# Shaping a nanobody against a DUF2442 protein

Our target was a DUF2442 domain-containing protein from Gammaproteobacteria, with this sequence: MNTPIDLKLDGKTVARITACSYETPWATGKVEFEDQSLFKKLIAVTSMSSFDLEMDELGLEDDEEERIWNSKLGELGISWDDLKLDHDGRWAISPADSDSQPIFSPRFYESGFMDWRQ

Our starting binder was this nanobody, numbered sequentially along its chain: QVQLQESGGGLVQPGGSLRLSCAASGRLGVSGVSGWFRQAPGKGREFVASIYKGSDVTDYTDSVKGRFTISRDNAKNTMYLQMNNLKPEDTATYYCARKSSFPGTLRAEEYEHWGQGTQVTVSS

Predicted complex (target, then binder):
């Protein structure tokens, strides 16, 4: 796959991906966003996925679960609506000389890397 | 353990309204998603709308925005779809579905539990 690769959200290029590697079923790449606030949101949404798994293990009552969940969103500076950024079907990649290809389960990290499934 | 049962389907003229209900058994965590899908003959299941257990944040497919409203009553473990200004294109079997964690997704394959479906027919 030729780099740099365009990363697209809802058909619009939001970042470039370089230094790609592949370890089945995951691909990994260095990602550079033009909009740093968007990148920070995506990192936060990725963090919420890990947090959600931890919450499932606790067996909390509904009111306590809701309170802790909302506190975590506030700590990360994101809203319930921002969680829609993790929707499958919104994300694609476009290698320099190829058509757009959908990707799944994109995850974004403070290291400046992302991973995804094709 | 989780069981979902739709009701409220029927035959209605174009421009009419229907309200679908989805009664559920079993617990859904705060990040869980309840959704409506529909399937017309010869087509796959199409995403219609979704709502979180823990907030009023919703999502809709473009063709129903402004006409359909998803809502929930957590105390009754029930989700609703208010369908206004119905069109022949809305004719389908409507299914409710649940997913245990975010995000809400357009992909039917990601939903873990499904109801049996209720028929909606919009015809003059």

The site was largely helical, with acidic target residues such as Asp52, Asp62 and Glu65 alongside hydrophobic Met48, Trp69, Trp80 and Leu83. The binder's CDR1 met the stretch from target Leu60 to Trp69, CDR2 lay across target Trp80, and CDR3 reached from target Met48 to the loop carrying His87.

Every structure and outcome here was computed, and none was measured. A script made each substitution in the best design so far, and only improvements were carried forward.

## The acidic face

Our first design, Lys53Gly, behaved in prediction as a weaker binder than the start. This CDR2 lysine had formed a salt bridge with target Asp62, whereas glycine made no lasting contact. CDR1 loosened too: Arg27 lost its bonds to target Leu60 and Glu65, and Val30 its backbone hydrogen bond to Glu65. The lysine may have helped steady the neighbouring loop.

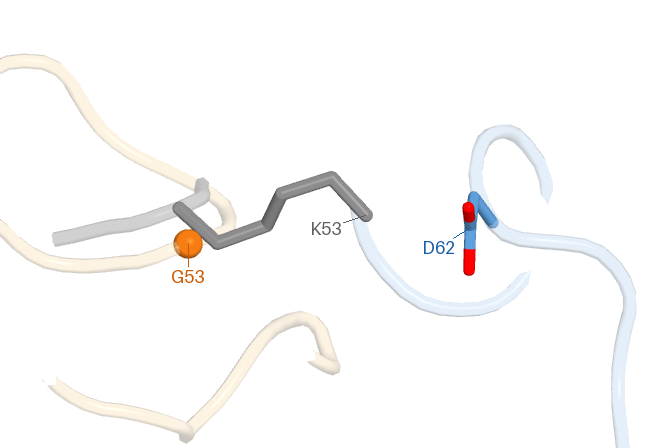
Lys53Gly beside target Asp62, with the old side chain in gray, the new in orange and target residues in blue. In every panel, a dashed line is a polar contact in that particular model; only those that persist from model to model count as bonds in the text.

The predicted effect of Ser101Tyr on binding was an improvement. In CDR3, serine had only grazed target Asp52. Tyrosine lay against target Asp52, Leu53 and Asp56 and hydrogen-bonded to Asp56, while binder Phe102 gained a backbone hydrogen bond to Asp52. A ring with a polar tip plausibly suited this partly greasy, partly acidic surface. The Lys53 salt bridge disappeared, so it was evidently dispensable here. We kept Tyr101.

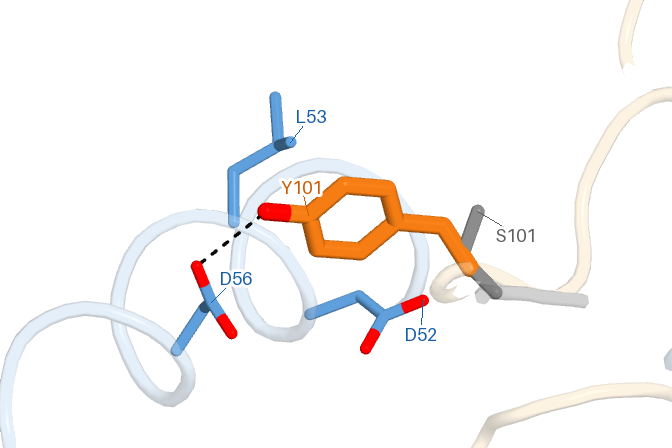
Ser101Tyr with target Asp52, Leu53 and Asp56.

## CDR1 and CDR2 around the target's tryptophans

With Thr58Ile in place, the nanobody was predicted to bind more loosely than the best design so far. This CDR2 position hydrogen-bonded to target Lys84 through its backbone both before and after. Binder Asp59 even gained a salt bridge to Lys84, although Leu106 left target His87. The contacts offered no clear explanation.

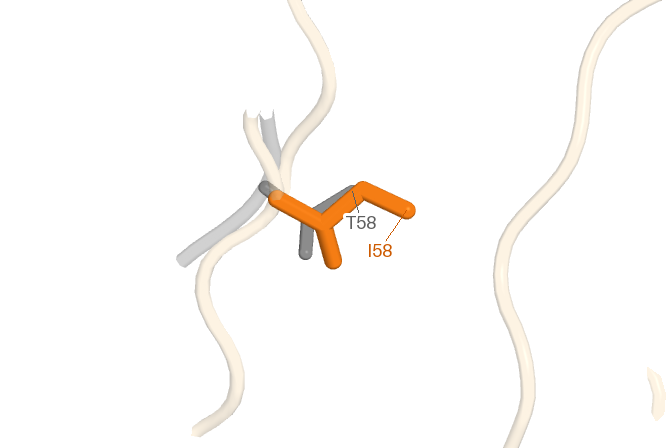
Thr58Ile, with no target residue close enough to be drawn.

Gly54Ala was likely, by the modelling, to be detrimental to binding. The CDR2 glycine had only brushed target Glu66 and Trp80. Alanine rested on Trp80, but binder Val30 lost its own contact with that ring, suggesting that even a methyl group competed for the space.

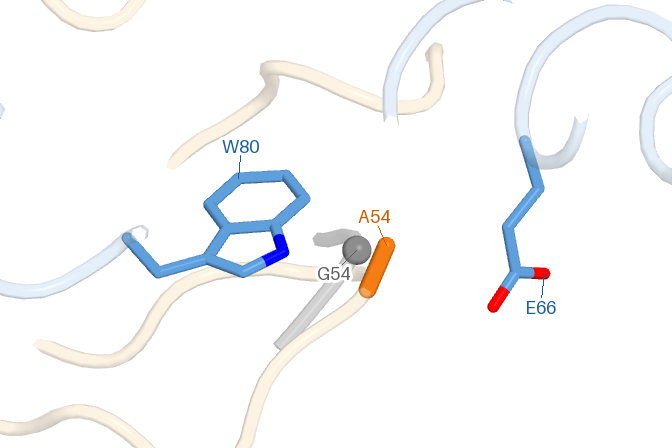
Gly54Ala near target Glu66 and Trp80.

One would have expected Val30Lys, from its model, to bind far more weakly than the best design so far. Valine in CDR1 had nestled among target Glu65, Glu66, Trp69 and Trp80, with a backbone hydrogen bond to Glu65. Lysine touched only target Asp56 in a shifted pose, and binder Arg27 lost its hold on target Leu60, Asp62 and Glu65. A positive charge might look attractive on an acidic target, but this spot seemed to need a compact hydrophobic group.

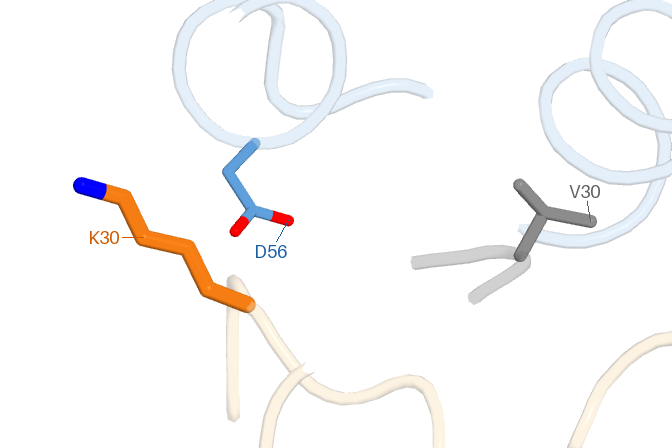
Val30Lys with target Asp56, the old binder laid onto the new pose.

Tyr52Trp was a predicted loss for binding. The CDR2 tyrosine had leaned on target Trp80. Tryptophan kept that contact and added target Leu83, while binder Thr105 came away from target His87. The larger ring may have nudged CDR3, though the contacts left the cause uncertain.

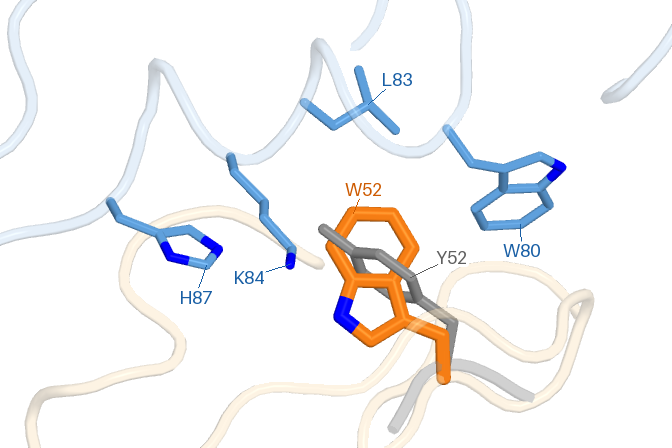
Tyr52Trp with target Trp80, Leu83, Lys84 and His87.

## CDR3 between the helices and the His87 loop

Variant Phe102Gln behaved as a compromised binder in the predictions. Phenylalanine had sat among target Met48, Ser49, Asp52, Trp69, Leu83 and Asp86, whereas glutamine found no stable partner. Binder Tyr101 also lost target Leu53 and Asp56. A flexible polar side chain was presumably a poor filling for this largely hydrophobic pocket.

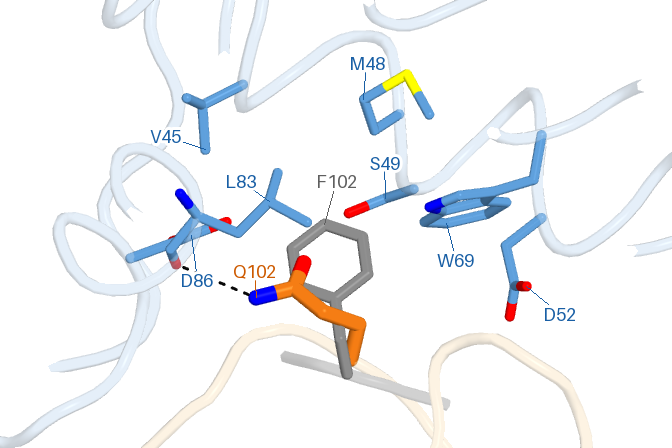
Phe102Gln with target Val45, Met48, Ser49, Asp52, Trp69, Leu83 and Asp86.

The computed effect of Pro103Thr/Leu106Gly, judged against the best design so far, was an improvement. Proline had only skimmed target Ser49, Asp52 and Asp86, and threonine settled against Asp86. At binder position 106, leucine's packing on target His87 gave way to a hydrogen bond from glycine's backbone. Framework Phe47 now reached His87 too, and Phe102 reached target Val45. A less constrained CDR3 may have seated better, but neither substitution could be credited alone. We carried both forward.

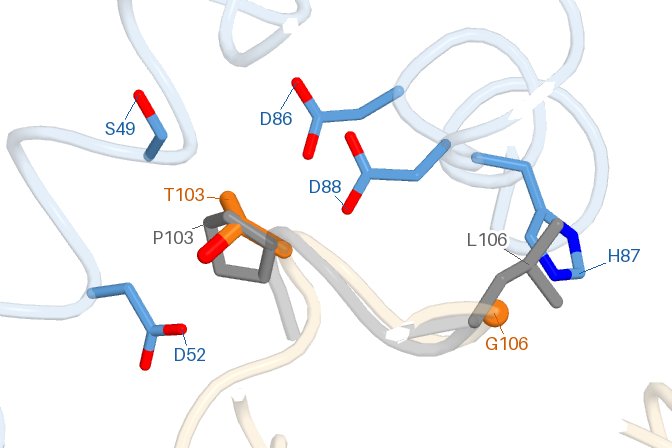
Pro103Thr/Leu106Gly with target Ser49, Asp52, Asp86, His87 and Asp88.

Once Gly104Pro was introduced, the modelled nanobody bound more loosely. Glycine's backbone had hydrogen-bonded to target Asp86, while proline simply lay against target His87. Binder Phe47 lost His87, and Phe102 lost target Val45. Proline has no amide hydrogen to donate and restricts the backbone, and either property could have unsettled the loop.

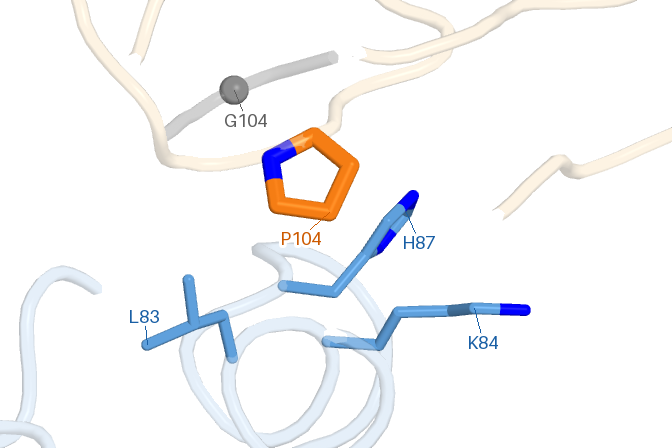
Gly104Pro with target Leu83, Lys84 and His87, the old binder laid onto the new pose.

Phe102Asp was predicted to be highly detrimental relative to the best design so far. All the ring's packing vanished, along with the backbone hydrogen bond to target Asp52. Aspartate hydrogen-bonded to target His87 but sat near the like charge of Asp86, and binder Tyr101 lost target Asp56. Repulsion probably compounded the cost of an emptied pocket.

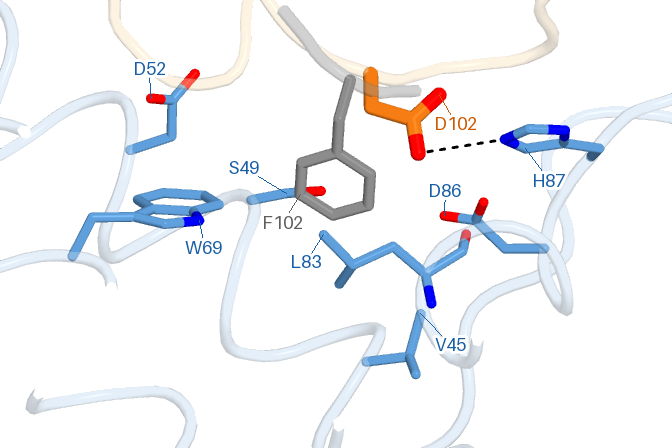
Phe102Asp with target Val45, Ser49, Asp52, Trp69, Leu83, Asp86 and His87.

## CDR2 from target Glu66 to Lys84

The model led one to expect Gly54Arg to bind much more weakly. Where glycine had hardly touched anything, arginine formed salt bridges with target Asp62 and Glu66 and lay on Trp80. Yet binder Val30 lost Trp80, just as it had with alanine. Matching the target's charge apparently could not pay for the crowding.

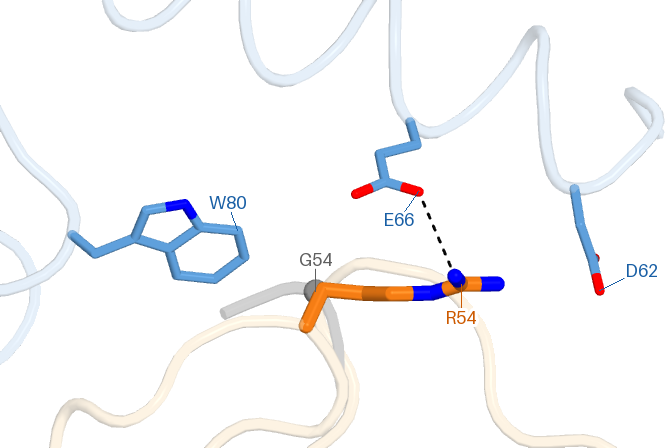
Gly54Arg with target Asp62, Glu66 and Trp80.

Asp59Asn was a predicted gain for binding. The CDR2 aspartate had rested against target Lys84 without a salt bridge. Asparagine kept that contact and added target His87, to which binder Thr105 now hydrogen-bonded. A neutral amide may have been easier to accommodate near the target's acidic Asp86 and Asp88. Although binder Arg107 came close to the like charge of target Arg117, this became the best design so far.

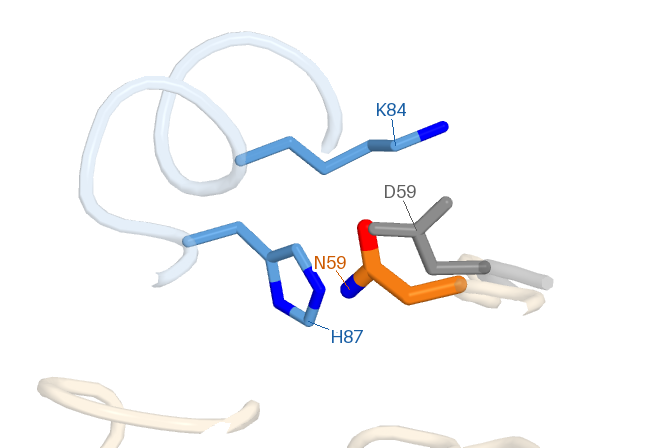
Asp59Asn with target Lys84 and His87.

## The CDR3 pocket and its outer flank

Variant Phe102Val behaved, in the modelling, as a severely compromised binder. Of the pocket that phenylalanine had filled, valine reached only target Leu83, and binder Tyr101 again let go of target Asp56. Being hydrophobic was apparently insufficient without the ring's reach.

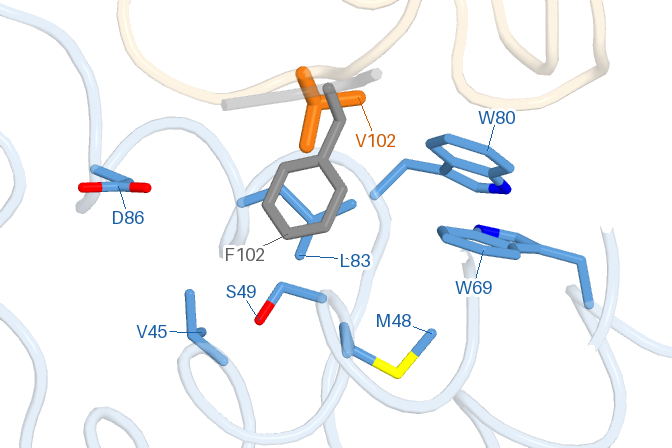
Phe102Val with target Val45, Met48, Ser49, Trp69, Trp80, Leu83 and Asp86.

The predicted effect of Phe102Tyr was a large reduction in binding. Tyrosine preserved most of the ring's packing and hydrogen-bonded to the backbone of target Val45 and Ser49, but its own backbone no longer bonded to target Asp52. The contacts hardly accounted for so large a drop. Perhaps the pocket had too little room for a buried hydroxyl.

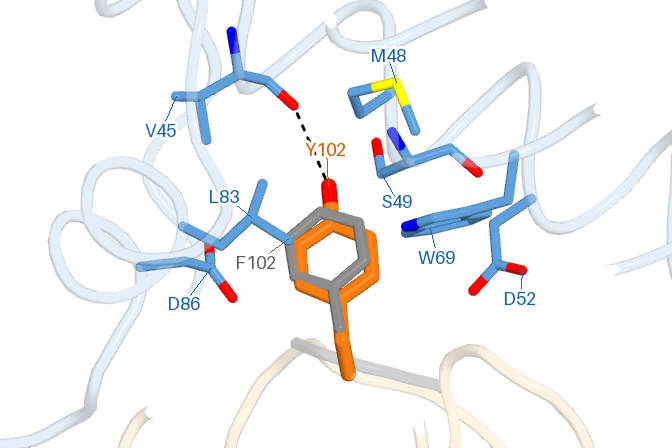
Phe102Tyr with target Val45, Met48, Ser49, Asp52, Trp69, Leu83 and Asp86.

With Thr103Gln/Arg107Trp in CDR3, the nanobody was expected to hold the target more loosely. Glutamine touched target Asp86 as threonine had. Tryptophan kept arginine's packing on target Asp88 and Phe104 and removed the like charge near Arg117, but the backbone hydrogen bond to Asp88 was lost. That bond may have mattered, though the two substitutions were not tested separately.

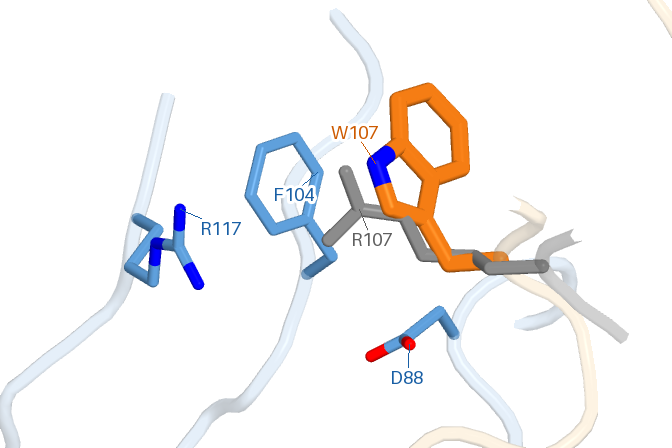
Arg107Trp with target Asp88, Phe104 and Arg117.

## CDR2 over target Trp80

Gly54Leu appeared, in prediction, strongly detrimental to binding. Leucine pressed on target Glu66 and Trp80, which glycine had merely grazed. Binder Val30 lost both Trp80 and its backbone hydrogen bond to target Glu65. Alanine, arginine and leucine had each cost Val30 its contact with Trp80, and the larger two fared worst, which suggested that glycine served by leaving room.

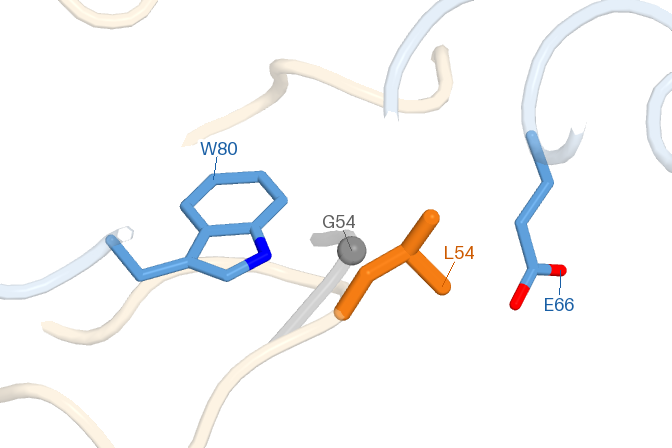
Gly54Leu with target Glu66 and Trp80.

One would have expected the modelled Tyr52Leu variant to bind far more weakly than the best design so far. Tyrosine had by now been touching both target Trp80 and Leu83. Leucine kept only Trp80, and binder Asn59 came off target Lys84. Since tryptophan had also fallen short, the position seemed to favor an aromatic ring of moderate size.

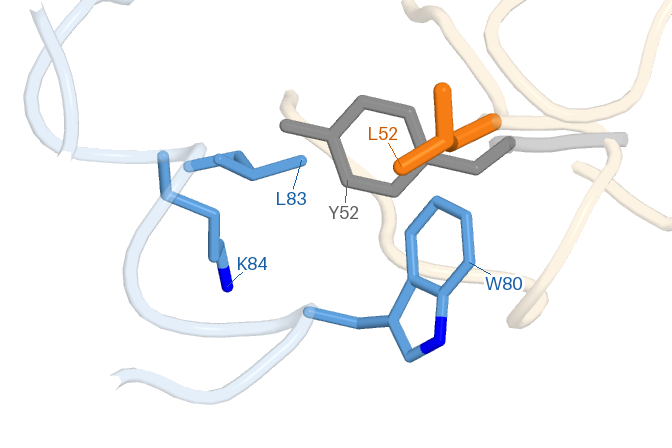
Tyr52Leu with target Trp80, Leu83 and Lys84.

## The interface as a whole

The best design overall carried Asp59Asn/Ser101Tyr/Pro103Thr/Leu106Gly. It was predicted to bind far better than the start, with a confidently modelled interface.

Its sequence was: QVQLQESGGGLVQPGGSLRLSCAASGRLGVSGVSGWFRQAPGKGREFVASIYKGSDVTNYTDSVKGRFTISRDNAKNTMYLQMNNLKPEDTATYYCARKSYFTGTGRAEEYEHWGQGTQVTVSS

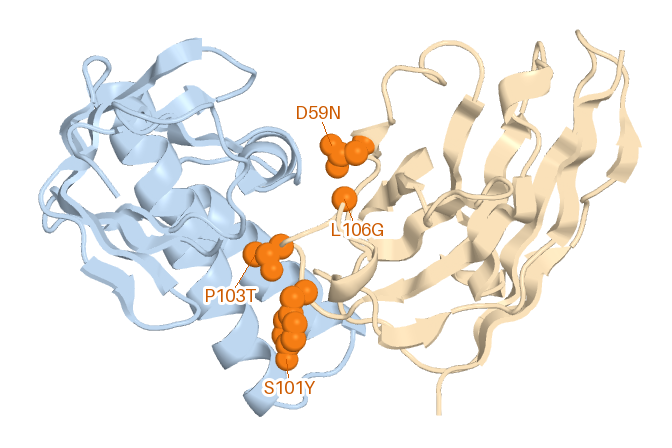
The final complex, with the target in pale blue, the binder in pale orange and side chains that differ from the start as orange spheres.

So what did this target want? The predictions favored phenylalanine at binder position 102, in the pocket lined by target Val45, Met48, Trp69 and Leu83, with Tyr101 beside it reaching target Asp56. Around target Trp80, they favored compact, hydrophobic Val30, aromatic Tyr52 and no side chain at position 54. Binder Arg27, never varied, paired with target Asp62 and Glu65, and Lys53 did better than glycine.

Along the target stretch from Lys84 to Asp88, the predictions favored backbone hydrogen bonds and small polar groups on the binder: Thr58, neutral Asn59, Gly104 and the Thr103/Gly106 pair.

They argued against resizing or adding polarity to Phe102, lysine at 30, bulk at 54 and proline at 104. Extra salt bridges and hydrogen bonds were not enough on their own, and tended to accompany weaker predicted binding when existing contacts were lost.